The site on the YubB ferredoxin-like domain-containing protein is chemically mixed, with aromatic side chains lying among charged and polar groups. A binder has to cover the nonpolar surface while compensating any polar group that it cuts off from water. The designs here are variants of a 64-residue helical minibinder, and each is compared with its parent, the best design up to that point. All structures and outcomes are computed predictions, and none rests on a binding measurement.

Target sequence: MKNCFIEFIINNSERFDMLQNMFKLLKEEKEIDLIDFRDSKWFDFFDEESLMSFWWPTEQDIKEYNKLWNESSFINRFFDPRLNKKWDFESMLYAFKNGEYELVSCERVDKHVGRIEYYPFSWPYGGSEVFKALIESYGFMITKEEV

Starting binder sequence: DPPNQFRIQKRLRGPFTELAKVADAETSAEIEEIFSDAFSDGYQPTAEEFAAVLAVFYERAAAQ

A model of the two together, with the target as the first chain:
């Protein structure tokens, strides 16, 4: 089985450095099961604009989400656009902590192209959506994905 | 603090999407019944437990 990857356009070198540093710490802590998805230290890898790109649910938002969930059939819960919110910050970290994959690398592969590599342990590994959420939070545009 | 349902949605949406590519209607209905019954009994299986069930169905459907 070969590594999976996602390529993206680097439009800001400072933000790429932030992403790369975030990925390095995620990789290091995931390997020893140390990720604390509620630790505020993870905020330090984001500037204000990138941090605001996540969903920050209010109590009302959570209440509305739970209502829609309870009113939906089990299968529709996964495909209804009203339940398919963009990622909140804590759930992104939760997904990295518990995901069935190895984080491999985050590198600049060309002047304006970055690449994240990961190794899935088995199907189903939770999909690539969390990696895309991380990349896009820095404002980078995904151009290629190897599944 | 995000709802647990949101994390289940995010964890299983990918696996369900891949399964939908290979499953027929009978298989899809069986899966929905299994998951619906588990939730109806007040049992709260983890997303990992659900993913394991989906993996079994995916392998059977893809092996056709």
């Amino acid at each position: 089985m070969k590594n999976c990857f996602i390529e993206f356009i680097i439009n800001n070198s400072e933000r790429f450095d932030m992403l790369q540093n975030m990925f390095k710490l995620l990789k290091e802590e995931k390997e020893i099961d140390l990720i604390d998805f509620r630790d505020s230290k993870w905020f330090d890898f984001f500037d204000e604009e990138s941090l605001m790109s996540f969903w920050w649910p209010t109590e009302q938002d959570i209440k509305e989400y739970n209502k829609l969930w309870n009113e939906s059939s089990f299968i529709n819960r996964f495909f209804d656009p009203r339940l398919n919110k963009k990622w909140d910050f804590e759930s992104m970290l939760y997904a990295f902590k518990n995901g069935e994959y190895e984080l491999v690398s985050c590198e600049r592969v060309d002047k304006h192209v970055g690449r994240i590599e990961y190794y899935p342990f088995s199907w189903p590994y939770g999909g690539s959506e969390v990696f895309k959420a991380l990349i896009e939070s820095y404002g980078f545009m995904i151009t290629k994905e190897e599944v | 603090d995000p709802p647990n349902q949101f994390r289940i949605q995010k964890r299983l949406r990918g696996p369900f999407t891949e399964l939908a590519k290979v499953a027929d209607a009978e298989t899809s209905a069986e899966i929905e019944e299994i998951f619906s019954d588990a939730f109806s009994d007040g049992y709260q299986p983890t997303a990992e437990e659900f993913a394991a069930v989906l993996a079994v169905f995916y392998e059977r459907a893809a092996a056709q």

The first design, R11K/F35Y, is expected to reduce affinity. It exchanges one positive side chain for another in binder helix 1 and adds a hydroxyl to a ring in helix 2. Neither it nor the starting binder is placed reliably on the target, so contacts cannot explain the loss.

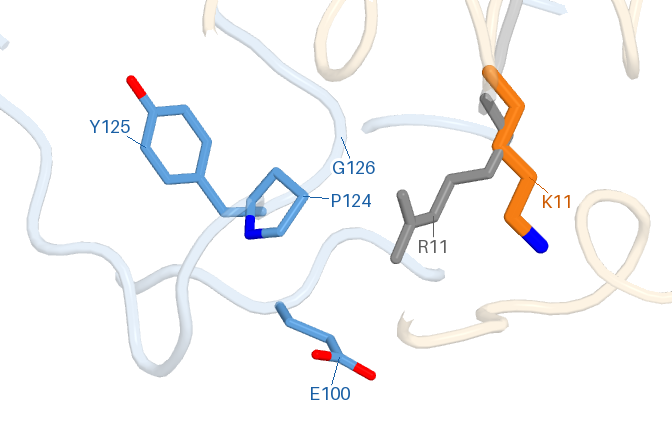
R11K is shown near target Glu100, Pro124 and Tyr125, with the old side chain in gray, the new one in orange and target residues in blue. Here and below, any dashes link polar atoms that lie close in one sampled model; the text goes by what most predictions agree on, which may be fewer bonds.

F39K leaves predicted affinity about the same. A ring in binder helix 2 gives way to a flexible, charged side chain, and the binding mode remains uncertain.

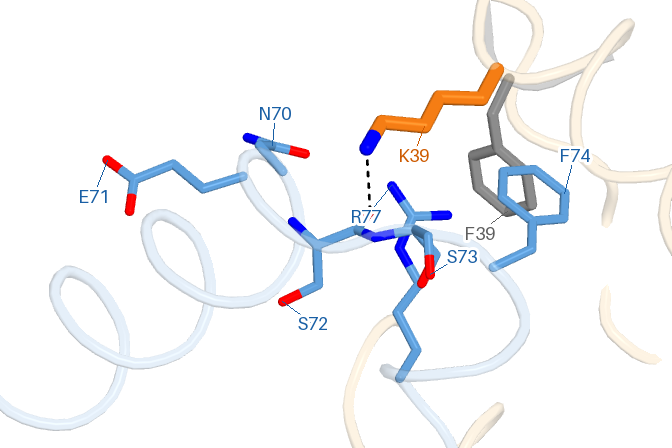
F39K is shown near target Ser73, Phe74 and Arg77, with the old binder laid onto the new pose.

Lower affinity is expected for Q9S/R13E. The replacements shorten one polar side chain in binder helix 1 and reverse the charge of another, but there is no dependable structure in which to judge either.

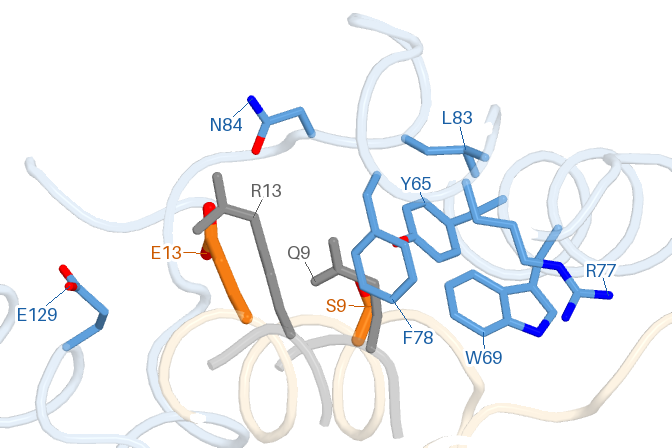
Q9S/R13E is shown with target Trp69, Phe78, Asn84 and Glu129.

R7L/K10F is also expected to reduce affinity. Two positive residues of binder helix 1 become hydrophobic, and the extra nonpolar surface does not yield a well-defined complex.

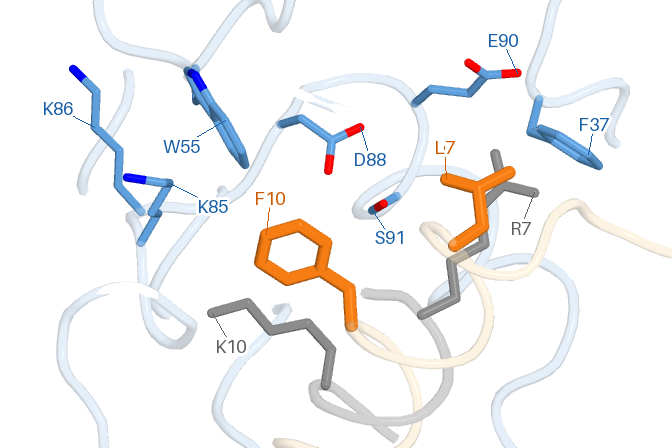
R7L/K10F is shown with target Trp55, Lys85, Glu90 and Ser91.

With F6A/F39L, little change in affinity is predicted. The binder loses two aromatic rings, although tolerance in so uncertain a complex says little about their value in a formed interface.

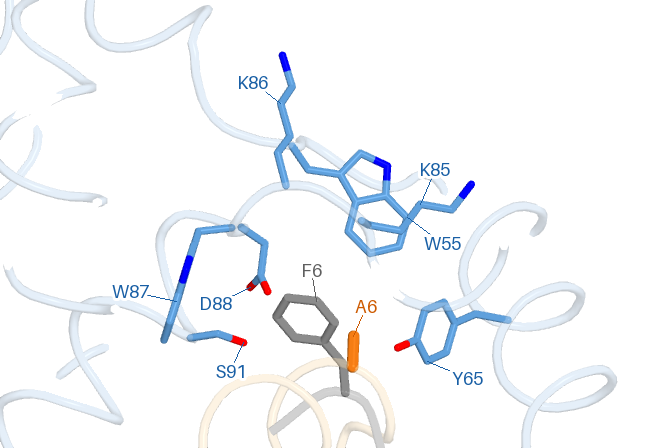
F6A is shown with target Trp55, Tyr65 and Asp88.

Q9M/E32Q is likewise expected to bind about as well as the parent. Binder position 9 becomes nonpolar, while position 32 loses its charge but keeps its length and its ability to accept hydrogen bonds. Their partners cannot be assigned.

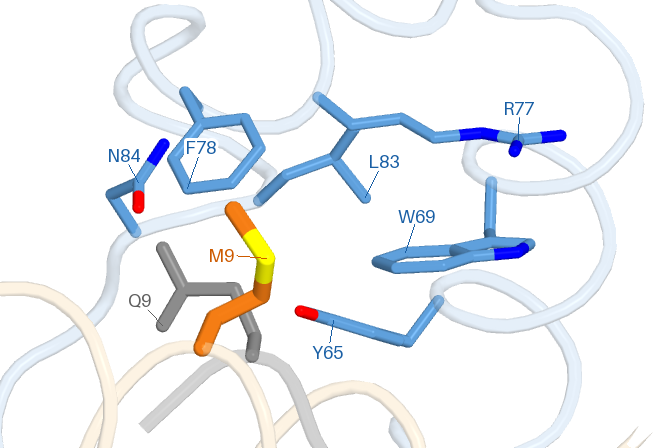
Q9M is shown with target Trp69, Phe78 and Asn84.

The pair F6D/F35V lowers predicted affinity. One binder phenylalanine becomes an acid and another a small branched residue. Both newcomers are relatively poor helix formers, which may contribute, but the docking is too uncertain to suggest a cause.

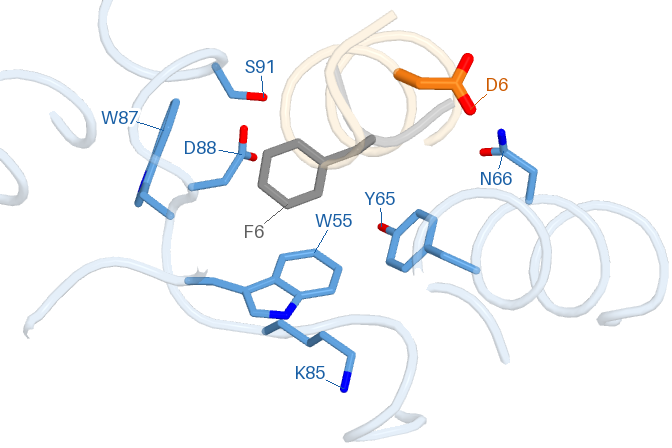
F6D is shown with target Trp55, Tyr65 and Asp88.

For Q9R/K10G, the expectation is reduced affinity. Glycine could loosen binder helix 1, though this is an inference from general chemistry, with no trustworthy contacts behind it.

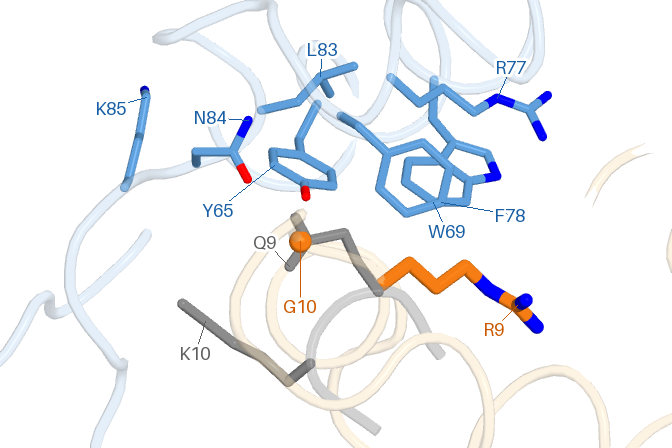
Q9R/K10G is shown with target Arg77, Phe78, Asn84 and Lys85.

K10W alone is expected to reduce affinity. A bulky indole thus appears less suitable than lysine at binder position 10, for reasons the unsettled complex does not reveal.

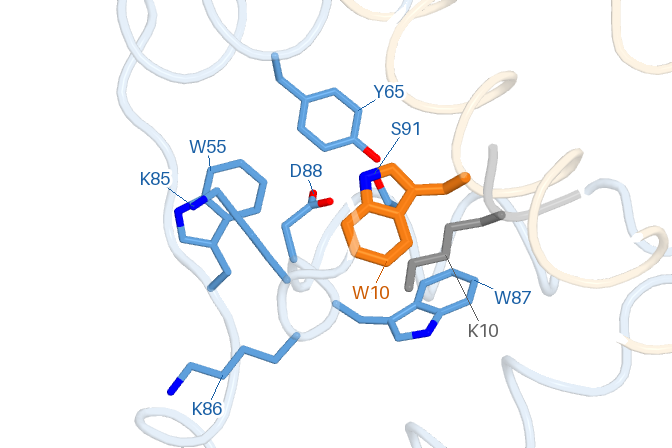
K10W is shown with target Trp55, Lys85 and Trp87.

Predicted affinity falls with L12K/E32D. The design puts a charge in place of a binder leucine and shortens the acid at position 32, again without an interpretable interface. The starting sequence is still the parent.

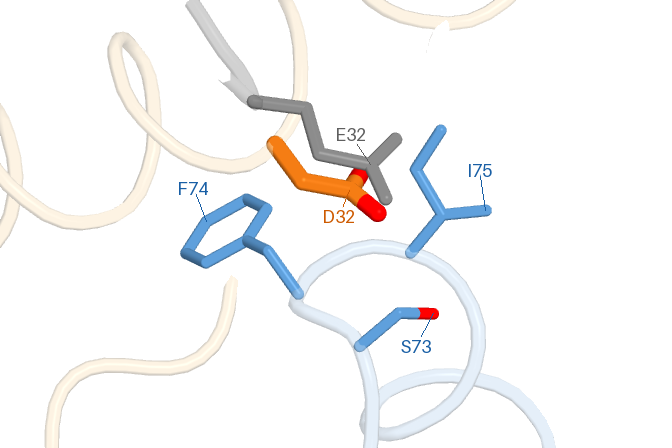
E32D is shown with target Ser73, Phe74 and Ile75.

Q5P/F50I is expected to enhance affinity greatly, and it becomes the parent. The binder now takes a defined position, with its Pro5 against target Tyr65 and Trp69 and its Ile50, in helix 3, against target Phe74. Proline is well tolerated near the start of a helix and offers a compact ring to aromatic faces, while isoleucine may fit where phenylalanine is too bulky. Because the replacements arrive together, neither can be given the credit.

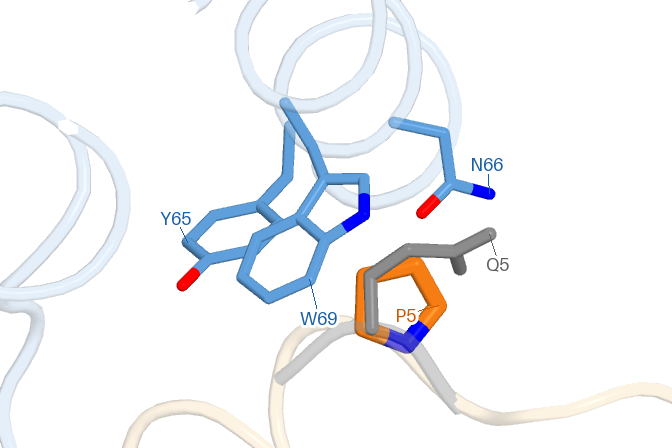
Q5P is shown with target Tyr65, Asn66 and Trp69.

On this parent, P5F/E32L is expected to reduce affinity. Binder Phe5 still meets target Tyr65 and Trp69 and adds packing and a backbone hydrogen bond with Asn66. However, the binder shifts, and although it gains polar contacts elsewhere, its Ile8 leaves target Trp69 and Phe78. The parent's Glu32 rests on target Ser73 and Phe74 and hydrogen-bonds to the backbone of Phe74 and Ile75, whereas Leu32 holds no lasting contact. Either the shift or the loss of this polar anchor could account for the result.

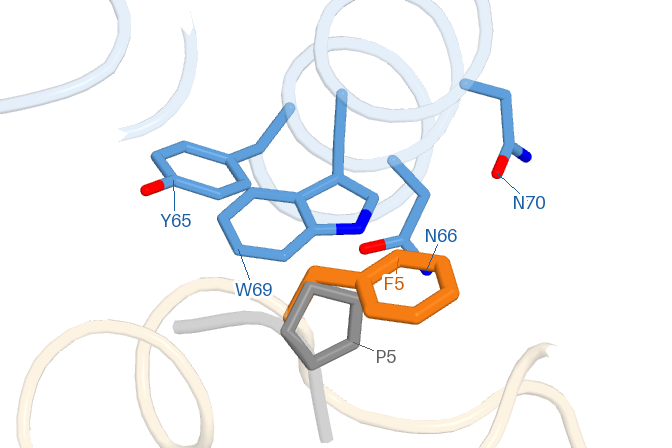
P5F is shown with target Tyr65, Asn66, Trp69 and Asn70.

A large enhancement of affinity is expected from S28F, which is carried forward. Ser28 in binder helix 2 only grazes target Ile75, while phenylalanine lies against both Ile75 and Phe79. Covering this hydrophobic patch probably explains the gain, which comes despite some lost packing at binder Phe6, Gln9 and Pro15.

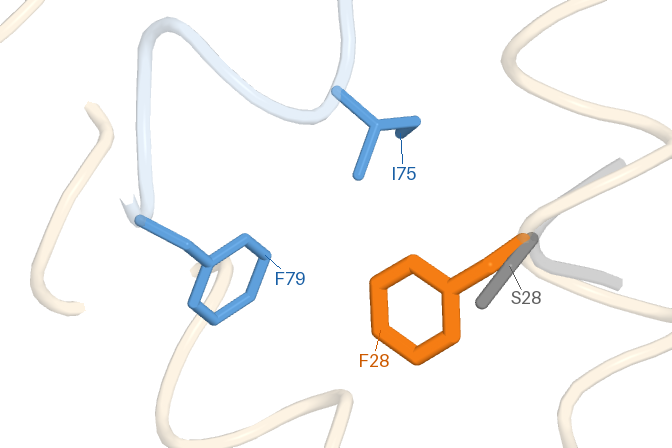
S28F is shown with target Ile75 and Phe79.

F16I/A55R is predicted to bind more weakly than its parent. Binder Phe16 spans a cluster formed by target Phe74, Ile75, Phe78 and Phe79, of which isoleucine reaches only Phe78 and Phe79. Binder Phe28 also loses touch with Phe79. In place of a marginal alanine contact, binder Arg55 forms a salt bridge with target Glu100, hydrogen-bonds to the Trp123 backbone and leans on Pro124. Poorer filling of the cluster is a plausible cause of the loss, though it is not isolated.

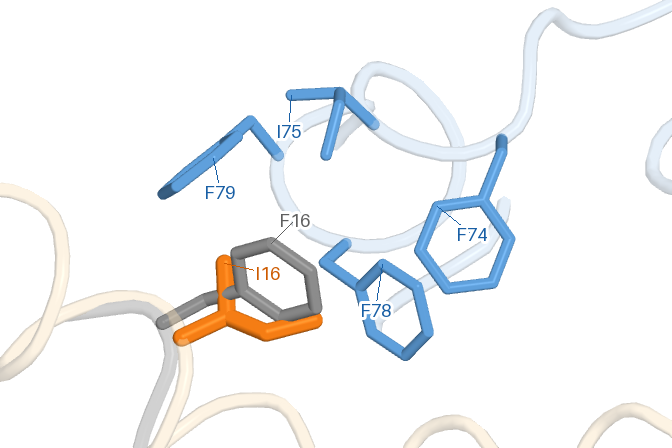
F16I is shown with target Phe74, Ile75, Phe78 and Phe79.

K10M/F39E is expected to enhance affinity, and both replacements are kept. Binder Lys10 hydrogen-bonds to target Asn84 and the Lys85 backbone and touches Trp87. Methionine gives up those bonds and settles among Trp55, Lys85 and Trp87, a setting suited to a flexible nonpolar chain. At binder position 39, packing against target Phe74 is exchanged for a salt bridge with Arg77. Elsewhere, binder Phe6 changes partners, Gln9 regains target Phe78, and binder Arg13 loses a salt bridge with target Glu129. Either replacement could supply the gain.

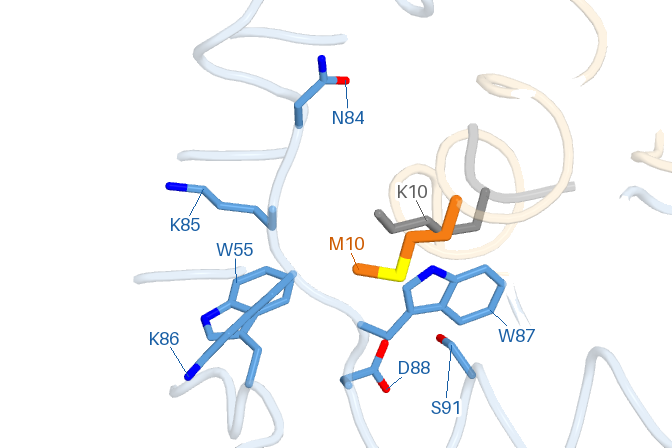
K10M is shown with target Trp55, Asn84, Lys85 and Trp87.

No appreciable change in affinity is expected from R7Q/A55K, so the parent stays. Binder Arg7 forms a salt bridge with target Glu90, hydrogen-bonds to Ser91 and lies along Tyr94, whereas glutamine hydrogen-bonds to Glu90 and touches Ser91. Binder Lys55 only skims target Trp123, on which alanine rests. New contacts of binder Pro3 with target Tyr94 and binder Arg13 with target Glu129 may offset these losses.

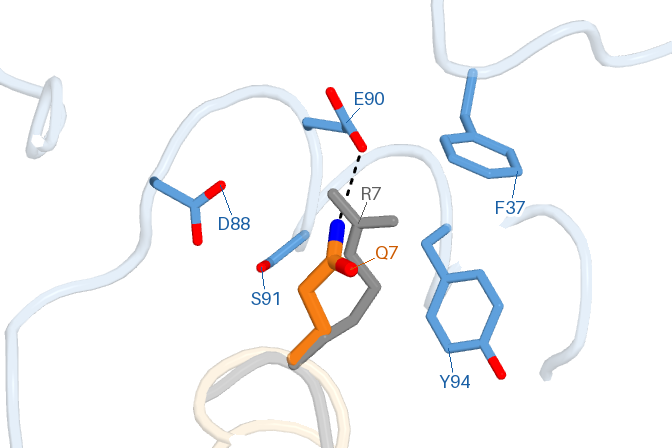
R7Q is shown with target Glu90, Ser91 and Tyr94.

M10Q/E32I is expected to reduce affinity sharply. Binder Gln10 stays on target Trp87 and hydrogen-bonds to Asp88, Ser91 and the Lys86 backbone, but lacks methionine's packing with Trp55 and Lys85. The binder's Ile32 side chain touches only target Ile75 and cannot bond to the Phe74 and Ile75 backbone, and neighboring binder Ile31 loses both residues. The replacements are not separated, but position 32 is a reasonable suspect. Designs with aspartate, leucine or isoleucine there all lose predicted affinity, while the one with glutamine, an acceptor of the same reach as glutamate, does not.

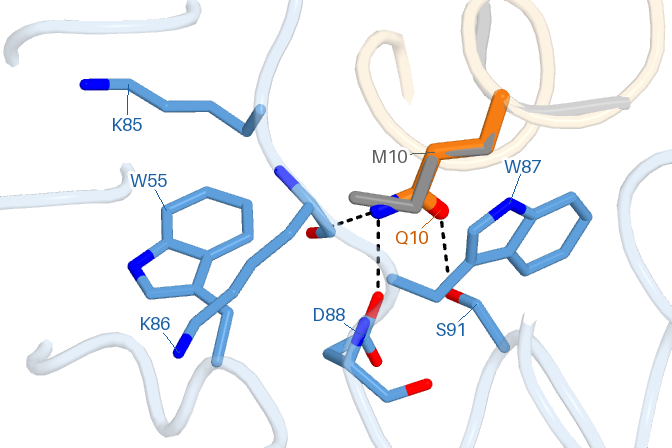
M10Q is shown with target Trp55, Lys86, Trp87, Asp88 and Ser91.

Predicted affinity is essentially unchanged by F28M/A55R, which is not retained. Binder Met28 keeps target Ile75 but not Phe79, which binder Ala20 now touches. Binder Arg55 again pairs with target Glu100 and bonds to the Trp123 backbone, covering more of that loop than alanine does. The two effects may cancel, or both may be small.

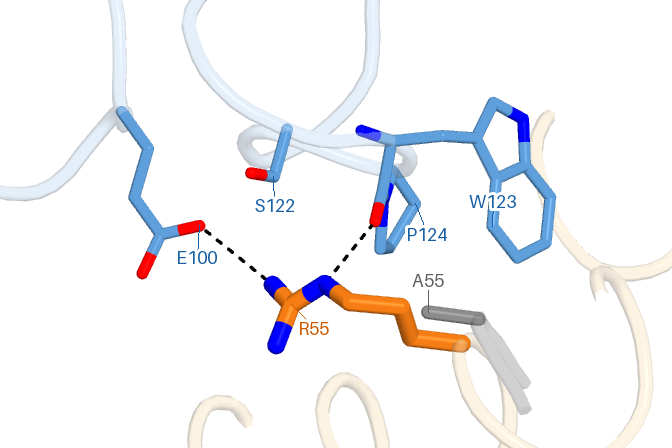
A55R is shown with target Glu100, Ser122, Trp123 and Pro124.

M10K/R13Q is expected to leave affinity about level, and the parent is kept. Binder Lys10 recovers its hydrogen bonds to target Asn84 and the Lys85 backbone at the cost of packing with Trp55 and Lys85. Binder Gln13 loses arginine's bond to that backbone and makes only glancing contact. That lysine can return without a net penalty hints that Glu39 supplies much of the earlier gain, although R13Q clouds the comparison.

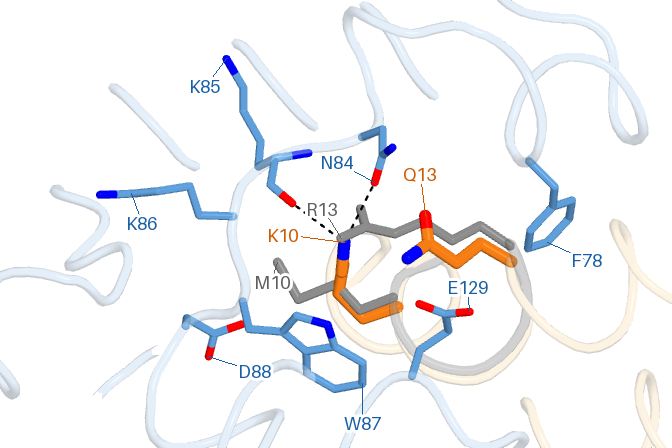
M10K/R13Q is shown with target Phe78, Asn84, Lys85 and Trp87.

The best design overall is Q5P/K10M/S28F/F39E/F50I. Its interface is modelled with confidence, and it is expected to bind far more tightly than the starting binder.

Final binder sequence: DPPNPFRIQMRLRGPFTELAKVADAETFAEIEEIFSDAESDGYQPTAEEIAAVLAVFYERAAAQ

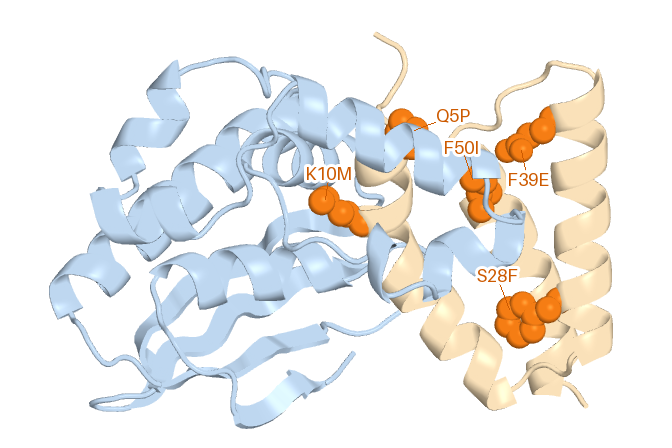
The final complex is shown with the target in pale blue, the binder in pale orange and the side chains that differ from the start as orange spheres.

The predictions favor a binder that covers the target's Phe74, Ile75, Phe78 and Phe79 cluster with hydrophobic side chains. The clearest case is a large nonpolar residue at binder position 28, accompanied by Leu12, Phe16, Ile31, Phe35 and Ile50. Along helix 1, the favored design sets a compact proline at position 5 against target Tyr65 and Trp69, and a long, flexible methionine at position 10 beside target Trp87, where lysine also appears acceptable. Polar groups complete the interface, with binder Glu32 accepting hydrogen bonds from the target backbone and binder Glu39 pairing with target Arg77.

Binder positions 7, 13 and 55 appear to tolerate some polar replacements, and an added salt bridge from position 55 brings no evident benefit. The predictions disfavor designs with a hydrophobic or shortened side chain at 32, isoleucine at 16, serine at 28 or an aromatic ring at 5 or 10. Of these preferences, only those against serine at 28 and tryptophan at 10 rest on single replacements.